# Changes to a minibinder against the NADH:ubiquinone oxidoreductase 30kDa subunit domain

The target was an NADH:ubiquinone oxidoreductase 30kDa subunit domain-containing protein from Chloroflexota.

Target sequence: MASTIGALGAAEAVLKPFATAINRPQPERLEVNIHPDNLLAAVRALVDESWGYLSAIVGLDRPAQLAAEGMSQPESAIDVLYLFCSGAAVVTLRITLSYSQAVIPTISGIAPTAMLYEWELREMFGVEVVGLRVTGHLILADDWPAGVYPLRKSFTGFNQPVAGAEGA

Starting binder sequence: NKKKYFKFNKKEKEEFREEVEKLQEIREELADKLESDSADEDSSEEILELIEDFEEISQKIFKFFEKKKKENQ

In silico complex, binder last:
Amino acid sequence: MASTIGALGAAEAVLKPFATAINRPQPERLEVNIHPDNLLAAVRALVDESWGYLSAIVGLDRPAQLAAEGMSQPESAIDVLYLFCSGAAVVTLRITLSYSQAVIPTISGIAPTAMLYEWELREMFGVEVVGLRVTGHLILADDWPAGVYPLRKSFTGFNQPVAGAEGA
Amino acid sequence: NKKKYFKFNKKEKEEFREEVEKLQEIREELADKLESDSADEDSSEEILELIEDFEEISQKIFKFFEKKKKENQ
Repeated sequence: MASTIGALGAAEAVLKPFATAINRPQPERLEVNIHPDNLLAAVRALVDESWGYLSAIVGLDRPAQLAAEGMSQPESAIDVLYLFCSGAAVVTLRITLSYSQAVIPTISGIAPTAMLYEWELREMFGVEVVGLRVTGHLILADDWPAGVYPLRKSFTGFNQPVAGAEGA
Repeated sequence: NKKKYFKFNKKEKEEFREEVEKLQEIREELADKLESDSADEDSSEEILELIEDFEEISQKIFKFFEKKKKENQ
């Protein structure tokens, strides 16, 4: 089989036209930052080359108060990580979305399993997924309050009193 | 509107609740490892194992979803 190094090199070549940054956090991993407007094109390029398959979509909440401790992130954001795998090789497409414009297009027309991951992402983090053809919740109860996203770091549960310090 | 939206009802969500709970646990652990500032390079093997587990459980849910879509028969 082609080596992991060879597989990552092929993915990098395919993704380079879309990248705002490229990183190798570990020998088996390639991370490519992609502007949201280029997400569909980048995914299409990988799939057209038959490079691996979509294995997961992972949300990461990055509220501004964490960034103020010496980080360069001036506003609250959600990172959305698209993990594509081929053997031991892992390619991550990283999308950074401001809270005020947390919108991505669905990739489920290209990678059908994305629909389940996007459904979870929407309800857990409040990311809008344009074109996602599901309604209601995958995980949360049908009567879950609108605007409450349990995997954002501001969420502390429903029965937690507000103890003098007002959070976001 | 001619377009159909997929929805699982309460009974259907109960049928795959265990799988969804497992998937959420794996996702949280995976997110922690991908974001860790002090991650050792040895963590790439742990990330791959989590991804493999995530895929296995996701495929079970996806198969249930596909069975529901074949209701035409």

Every structure here, and every gain, loss or lack of effect, was computed rather than measured.

## Step 1: D40S

The binder change D40S was predicted to be neutral. This loop residue only grazed target Q26, whether as aspartate or serine, so its negative charge appeared to add little to the interface. The starting sequence remained the working design.

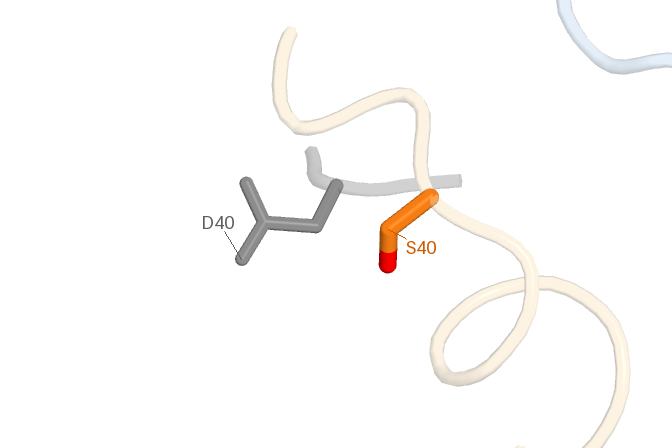
D40S, with the old binder overlaid on the new pose, the old side chain gray and the new one orange; target residues, blue in other close-ups, are too distant to be drawn. These views use one predicted model apiece and draw its polar contacts as dashes; only those that persist from model to model count as bonds in the text.

## Step 2: F54H

F54H, in the binder's second helix, was predicted to be tolerated, with about the same result as the working design. Phenylalanine had rested against target S55, A56 and Y117. Histidine still met A56 and Y117 and formed a hydrogen bond to the S55 backbone. Meanwhile, binder E55 lost its contacts with target S55, and binder S43 its hydrogen bond to target Q26. The gains and losses may have offset each other, and the change was not kept.

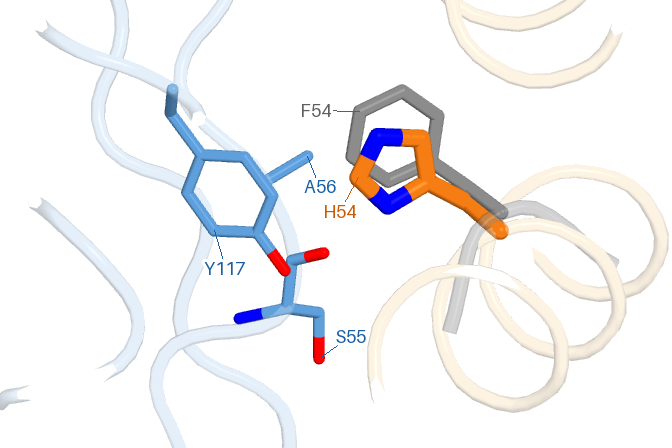
F54H beside target S55, A56 and Y117.

## Step 3: R27T, L30K and L34F

Predicted binding was greatly reduced by R27T, L30K and L34F, all in the first helix. Binder R27 had made a salt bridge with target E120 and a hydrogen bond to the target I57 backbone, while the two leucines covered target V58, L81 and L83. The variant could not be placed reliably. Losing the salt bridge, putting a charge on a hydrophobic patch and adding bulk were all plausible causes. None of the changes was retained.

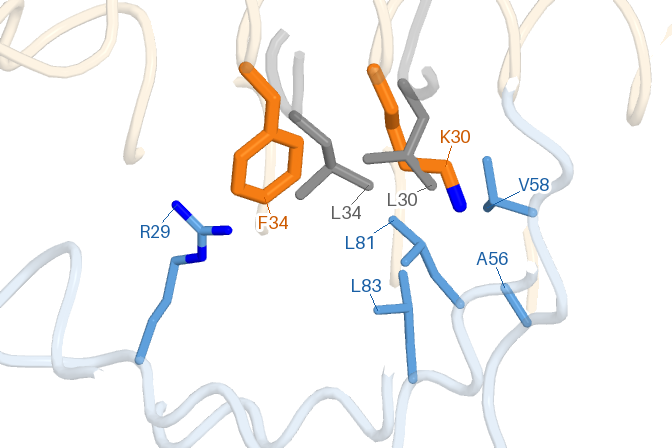
L34F and L30K, overlaid on the earlier pose, near target R29, A56, V58, L81 and L83.

## Step 4: E41D, L48F and I61A

The second-helix combination E41D, L48F and I61A scored below the working design and was dropped. Position 41 had no stable target contact in either form. F48 reached target G87 as well as A88, which leucine had already touched, but A61 kept little of isoleucine's contact with target L116. Binder L30 and I47 also lost target L83 and R29, respectively, although binder V20 gained target L138. Reduced hydrophobic packing may have outweighed the additions.

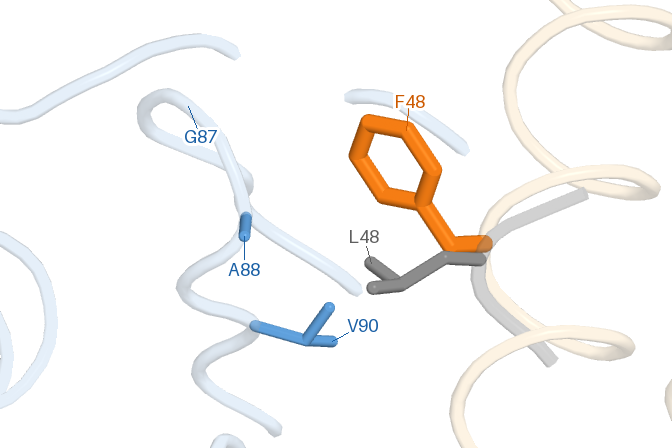
L48F with target G87, A88 and V90.

## Step 5: R27V

On its own, R27V was predicted to be deleterious. Valine, short and nonpolar, could reproduce neither arginine's salt bridge with target E120 nor its hydrogen bond to the target I57 backbone. It lay against target V58 and L60 instead, with the binder in a different pose. This suggested that arginine's polar contacts helped to position the first helix, and R27 stayed.

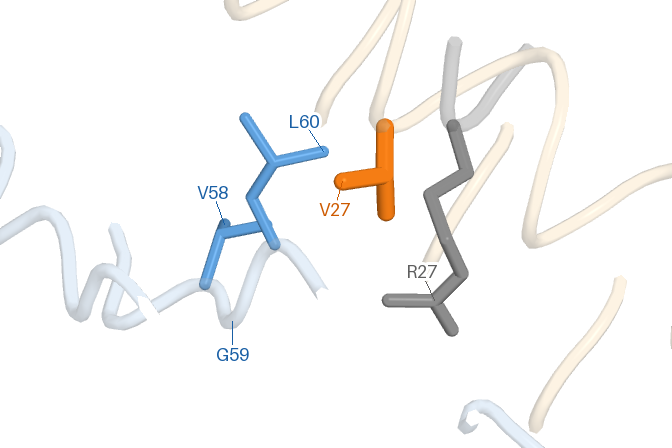
R27V near target V58, G59 and L60, with the old binder overlaid on the new pose.

## Step 6: F6M, R27I and L34Q

With F6M, R27I and L34Q, predicted binding was reduced. Binder F6, in the N-terminal loop, had paired its backbone with those of target R133 and T135. The variant sat differently: M6 met target A141 and D143, I27 met target L60, F125 and L151, and Q34 hydrogen-bonded to target T92 in place of leucine's contact with target L81. These contacts apparently did not compensate for the backbone pairing and the salt bridge to target E120. The working design stood.

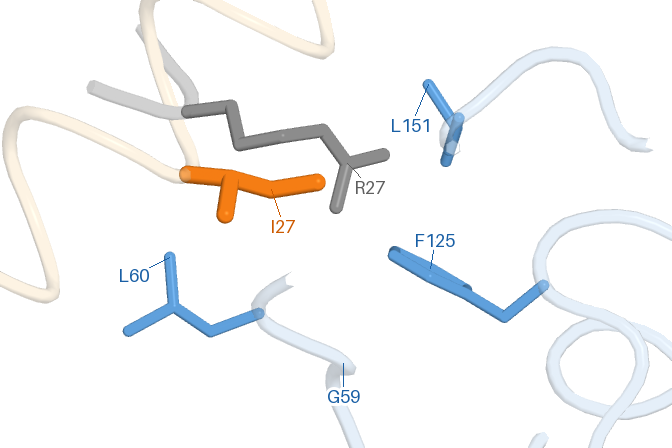
R27I among target G59, L60, F125 and L151, with the old binder overlaid on the new pose.

## Step 7: S44Y

S44Y, near the start of the second helix, was predicted to be beneficial. Serine had touched target Q26 and hydrogen-bonded to target E28. Tyrosine spread across target Q26, E28 and R29 and made a hydrogen bond to the backbone of target A88. Its broad ring and polar tip probably let it bridge two target loops that serine was too short to span. Although binder S43 lost its hydrogen bond to target Q26, S44Y entered the working design.

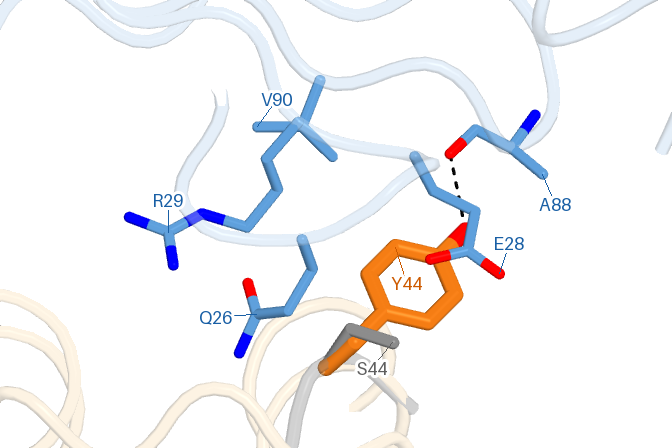
S44Y with target Q26, E28, R29, A88 and V90.

## Step 8: F54H alongside Y44

Made again with Y44 present, F54H was predicted to be strongly damaging. As before, histidine kept the ring contacts with target A56 and Y117 and bonded to the target S55 backbone. This time the binder shifted, and its loop residues Y5, F6 and K7 lost contacts with target V134 and T135. The local contacts did not explain the difference from step 2, but tolerance in one background clearly did not carry over to another. F54 was retained.

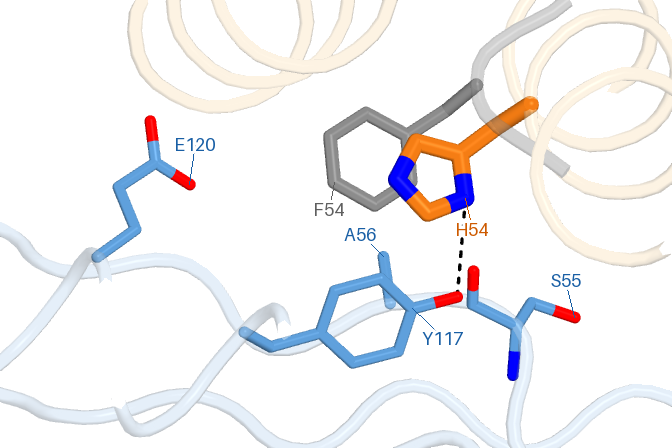
F54H near target S55, A56, Y117 and E120.

## Step 9: R27H, E41D and I47Y

Together, R27H, E41D and I47Y scored far below the working design and were discarded. Binder R27 had paired with target E120, binder E41 lay near the like-charged target E28, and binder I47 leaned on target R29. No dependable pose emerged for the variant. Histidine, shorter than arginine and mostly uncharged, was unlikely to preserve the salt bridge, though the other changes may also have mattered.

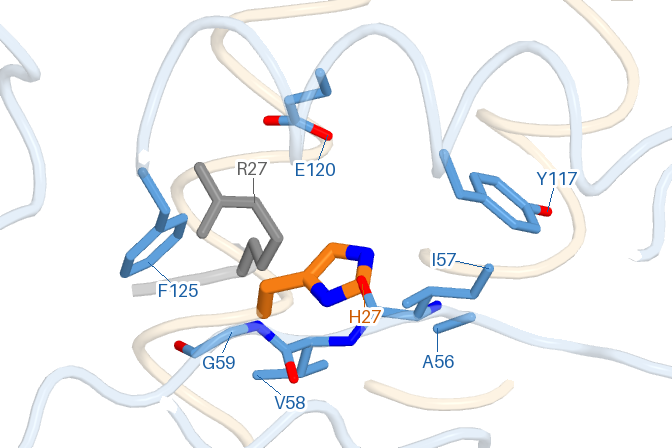
R27H, overlaid on the earlier pose, with target residues including I57, V58, Y117 and E120.

## Step 10: K4A, R27W and I51N

Predicted binding was sharply reduced by K4A, R27W and I51N. Binder K4 had only brushed target R133, whereas I51, in the second helix, sat on the hydrophobic target residues L83, C85 and V90. The variant's placement was too uncertain to assign contacts. A polar asparagine probably suited that patch poorly, and tryptophan offered no charge to target E120. The set was rejected.

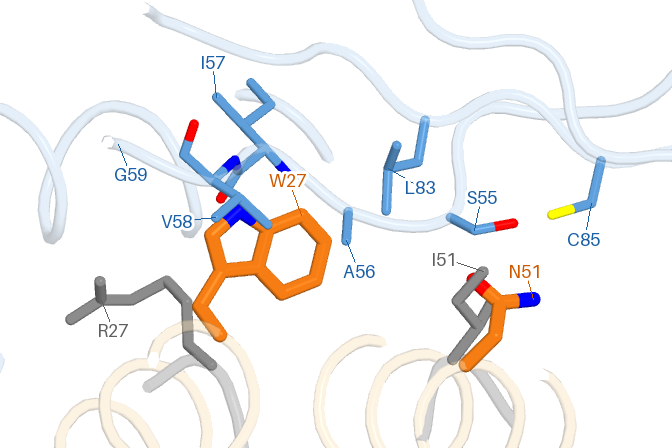
R27W and I51N, overlaid on the earlier pose, with target residues including I57, V58, L83 and C85.

## Step 11: R27N, L34M and L48V

The combination R27N, L34M and L48V was predicted to be highly deleterious. The binder took another pose, in which N27 hydrogen-bonded to the target G59 backbone and the salt bridge to target E120 was gone. Position 34 moved from target V58, L81 and L83 to V90 and T92, while V48 lost leucine's hold on target A88. As in steps 5 and 6, removing arginine coincided with a rearranged interface. Nothing was carried forward.

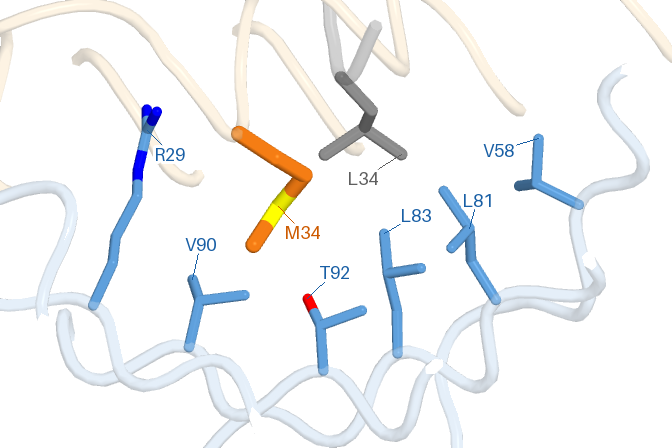
L34M with target R29, V58, L81, L83, V90 and T92.

## Step 12: E28Q, L30M and F65Y

The binder changes E28Q, L30M and F65Y were predicted to be strongly advantageous, and all three joined the working design. In the first helix, Q28 made less contact with target L151 than glutamate had, and M30 rested on target A56 where leucine had met target V58. Late in the second helix, Y65 kept phenylalanine's contact with target M115, which binder F62 now also reached.

Flexible methionine may have fitted the target strand better, or removing a negative charge may have helped. These modest contact differences did not account for the size of the gain, however, and no single change could be credited.

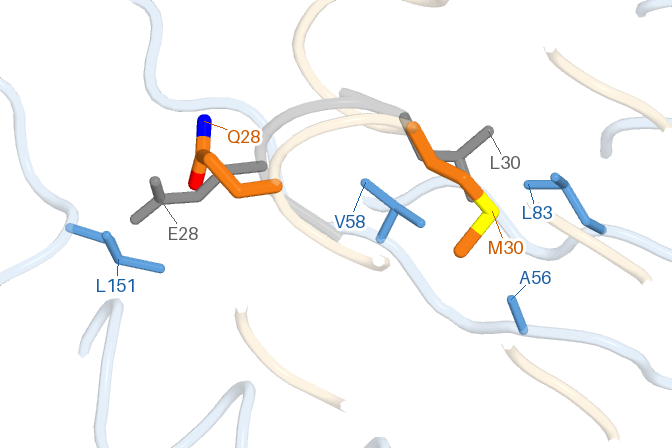
L30M and E28Q with target A56, V58, L83 and L151.

## Step 13: L34W, E41L and L48E

A variant carrying L34W, E41L and L48E scored far below the new working design and was set aside. It had no convincing pose. Tryptophan may have been too bulky for leucine's place on target V58, L81 and L83, and E48 put a charge where leucine had met target A88. Any relief from removing the charge of binder E41 near target E28 was not enough.

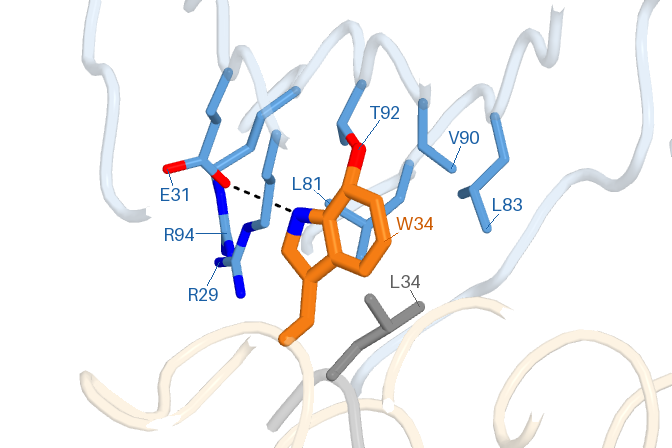
L34W, overlaid on the earlier pose, with target residues including L81, L83, V90 and T92.

## Step 14: K4I, F6Y and F54H

K4I, F6Y and F54H left predicted binding much reduced. Position 4 lost its faint contact with target R133. Y6 scarcely reached target W119, against which phenylalanine had packed, and it lacked the backbone bonds to target R133 and T135. Binder Y5 and K7 also came off target T135, and binder F8 off target W119. H54 still met target A56 and Y117, so the visible losses lay in the N-terminal loop. Step 8 cautioned against blaming only the loop changes, since F54H alone had loosened that region. All three were dropped.

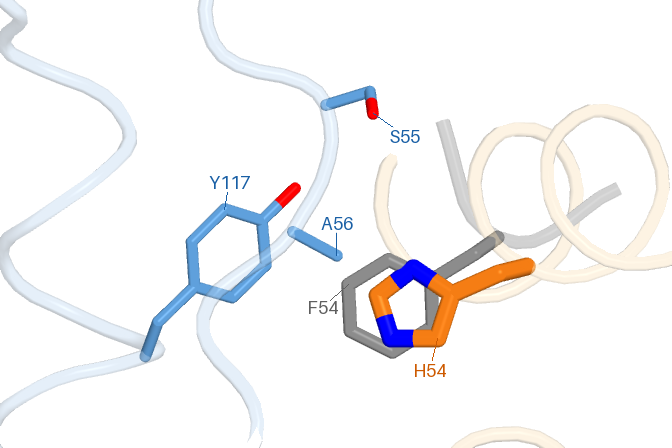
F54H against target S55, A56 and Y117.

## Step 15: K13L, Q28K and Y44I

The changes K13L, Q28K and Y44I were predicted to be severely damaging and were not adopted. Binder K13, in the first helix, had hydrogen-bonded to the backbones of target H137 and L140 and formed a salt bridge with target D142. A leucine side chain could do neither, nor could isoleucine replace the hydrogen bond from Y44 to target A88. Binder Q28 had only skimmed target L151. With no reliable pose for the variant, these polar losses were a likely but unconfirmed cause.

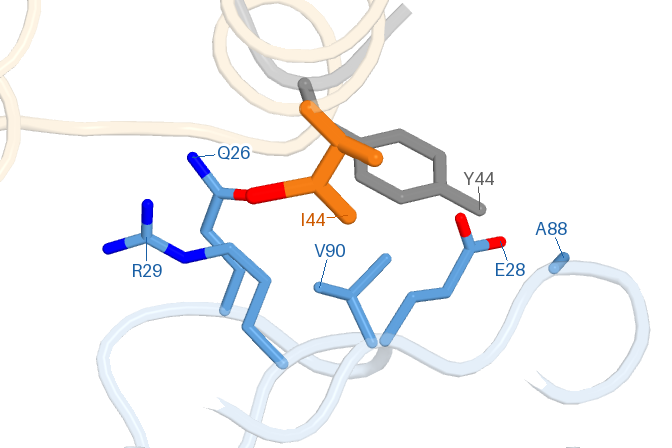
Y44I, overlaid on the earlier pose, near target Q26, E28, R29, A88 and V90.

## Step 16: E35N, S38Y and F54W

Predicted binding was heavily reduced with E35N, S38Y and F54W. At the end of the first helix, N35 gave up glutamate's salt bridge with target K153 and most of its contact with target L60. In the following loop, Y38 lost the backbone hydrogen bond to target Q26. W54 stayed on target A56 and Y117 and added a hydrogen bond to Y117, but binder I51 lost target V90. The new bond apparently could not offset the losses, and the variant was rejected.

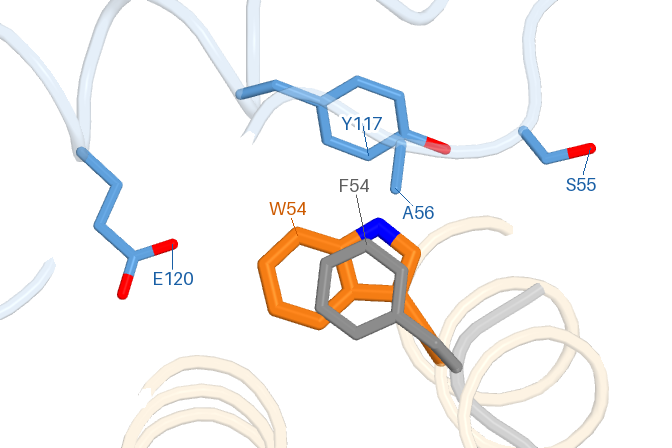
F54W with target S55, A56, Y117 and E120.

## Step 17: R27Y, A31I and S38A

R27Y, A31I and S38A together scored far below the working design, which was kept. The variant could not be positioned with confidence. Tyrosine lacked the charge to pair with target E120, and isoleucine may have crowded target V58, G59 and L60, which binder A31 had lightly touched. Binder S38 had bonded to target Q26 through a backbone contact, which alanine could in principle have preserved.

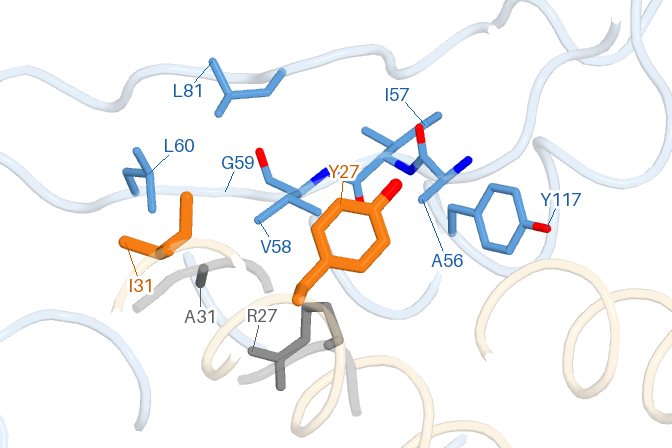
R27Y and A31I, overlaid on the earlier pose, with target residues including I57, V58, G59 and L60.

## Step 18: F8Y

The single change F8Y was predicted to be strongly deleterious. In the binder's N-terminal loop, F8 had nestled against target W119 and L138. Tyrosine added only a hydroxyl group, yet no trustworthy pose resulted. The site may have lacked either room or a hydrogen-bond partner for that group, and phenylalanine stayed.

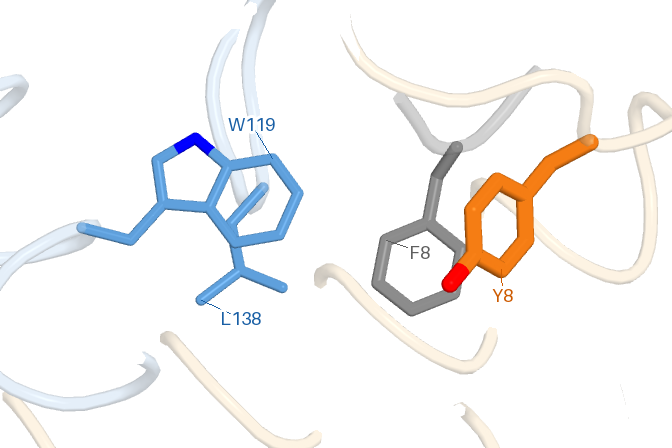
F8Y, overlaid on the earlier pose, beside target W119 and L138.

## The final design and what the target favored

The best design came from step 12. It carried E28Q, L30M, S44Y and F65Y, and its predicted binding was greatly improved over the start, with a confidently modelled interface.

Final binder sequence: NKKKYFKFNKKEKEEFREEVEKLQEIRQEMADKLESDSADEDSYEEILELIEDFEEISQKIFKFYEKKKKENQ

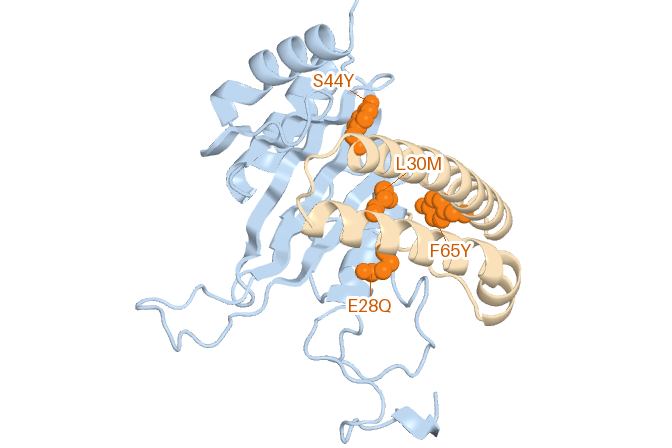
The final complex, with the target pale blue, the binder pale orange and the side chains that differ from the start as orange spheres.

The predictions favored a binder that engaged the target with its N-terminal loop and both helices. Single changes gave the clearest evidence: phenylalanine at binder position 8 against target W119 and L138, arginine at 27 opposite target E120, and tyrosine at 44 reaching from target Q26 to A88. Once Y44 was present, phenylalanine was also much preferred to histidine at 54, over target A56 and Y117.

Combined changes gave more tentative support to the rest. Favored designs kept aliphatic side chains at binder positions 34, 48, 51 and 61, facing the hydrophobic target surfaces around L83, A88 and L116. They preserved the backbone pairing of binder F6 with target R133 and T135, and the salt bridges from binder K13 and E35 to target D142 and K153. Binder Q28, M30 and Y65 were favored as a group.

The predictions argued against replacing R27, since every variant lacking it fared worse, and against adding even a hydroxyl to F8. Less certainly, they discouraged charged or polar residues on the hydrophobic patches, bulky rings at position 34, and changes that loosened the N-terminal loop.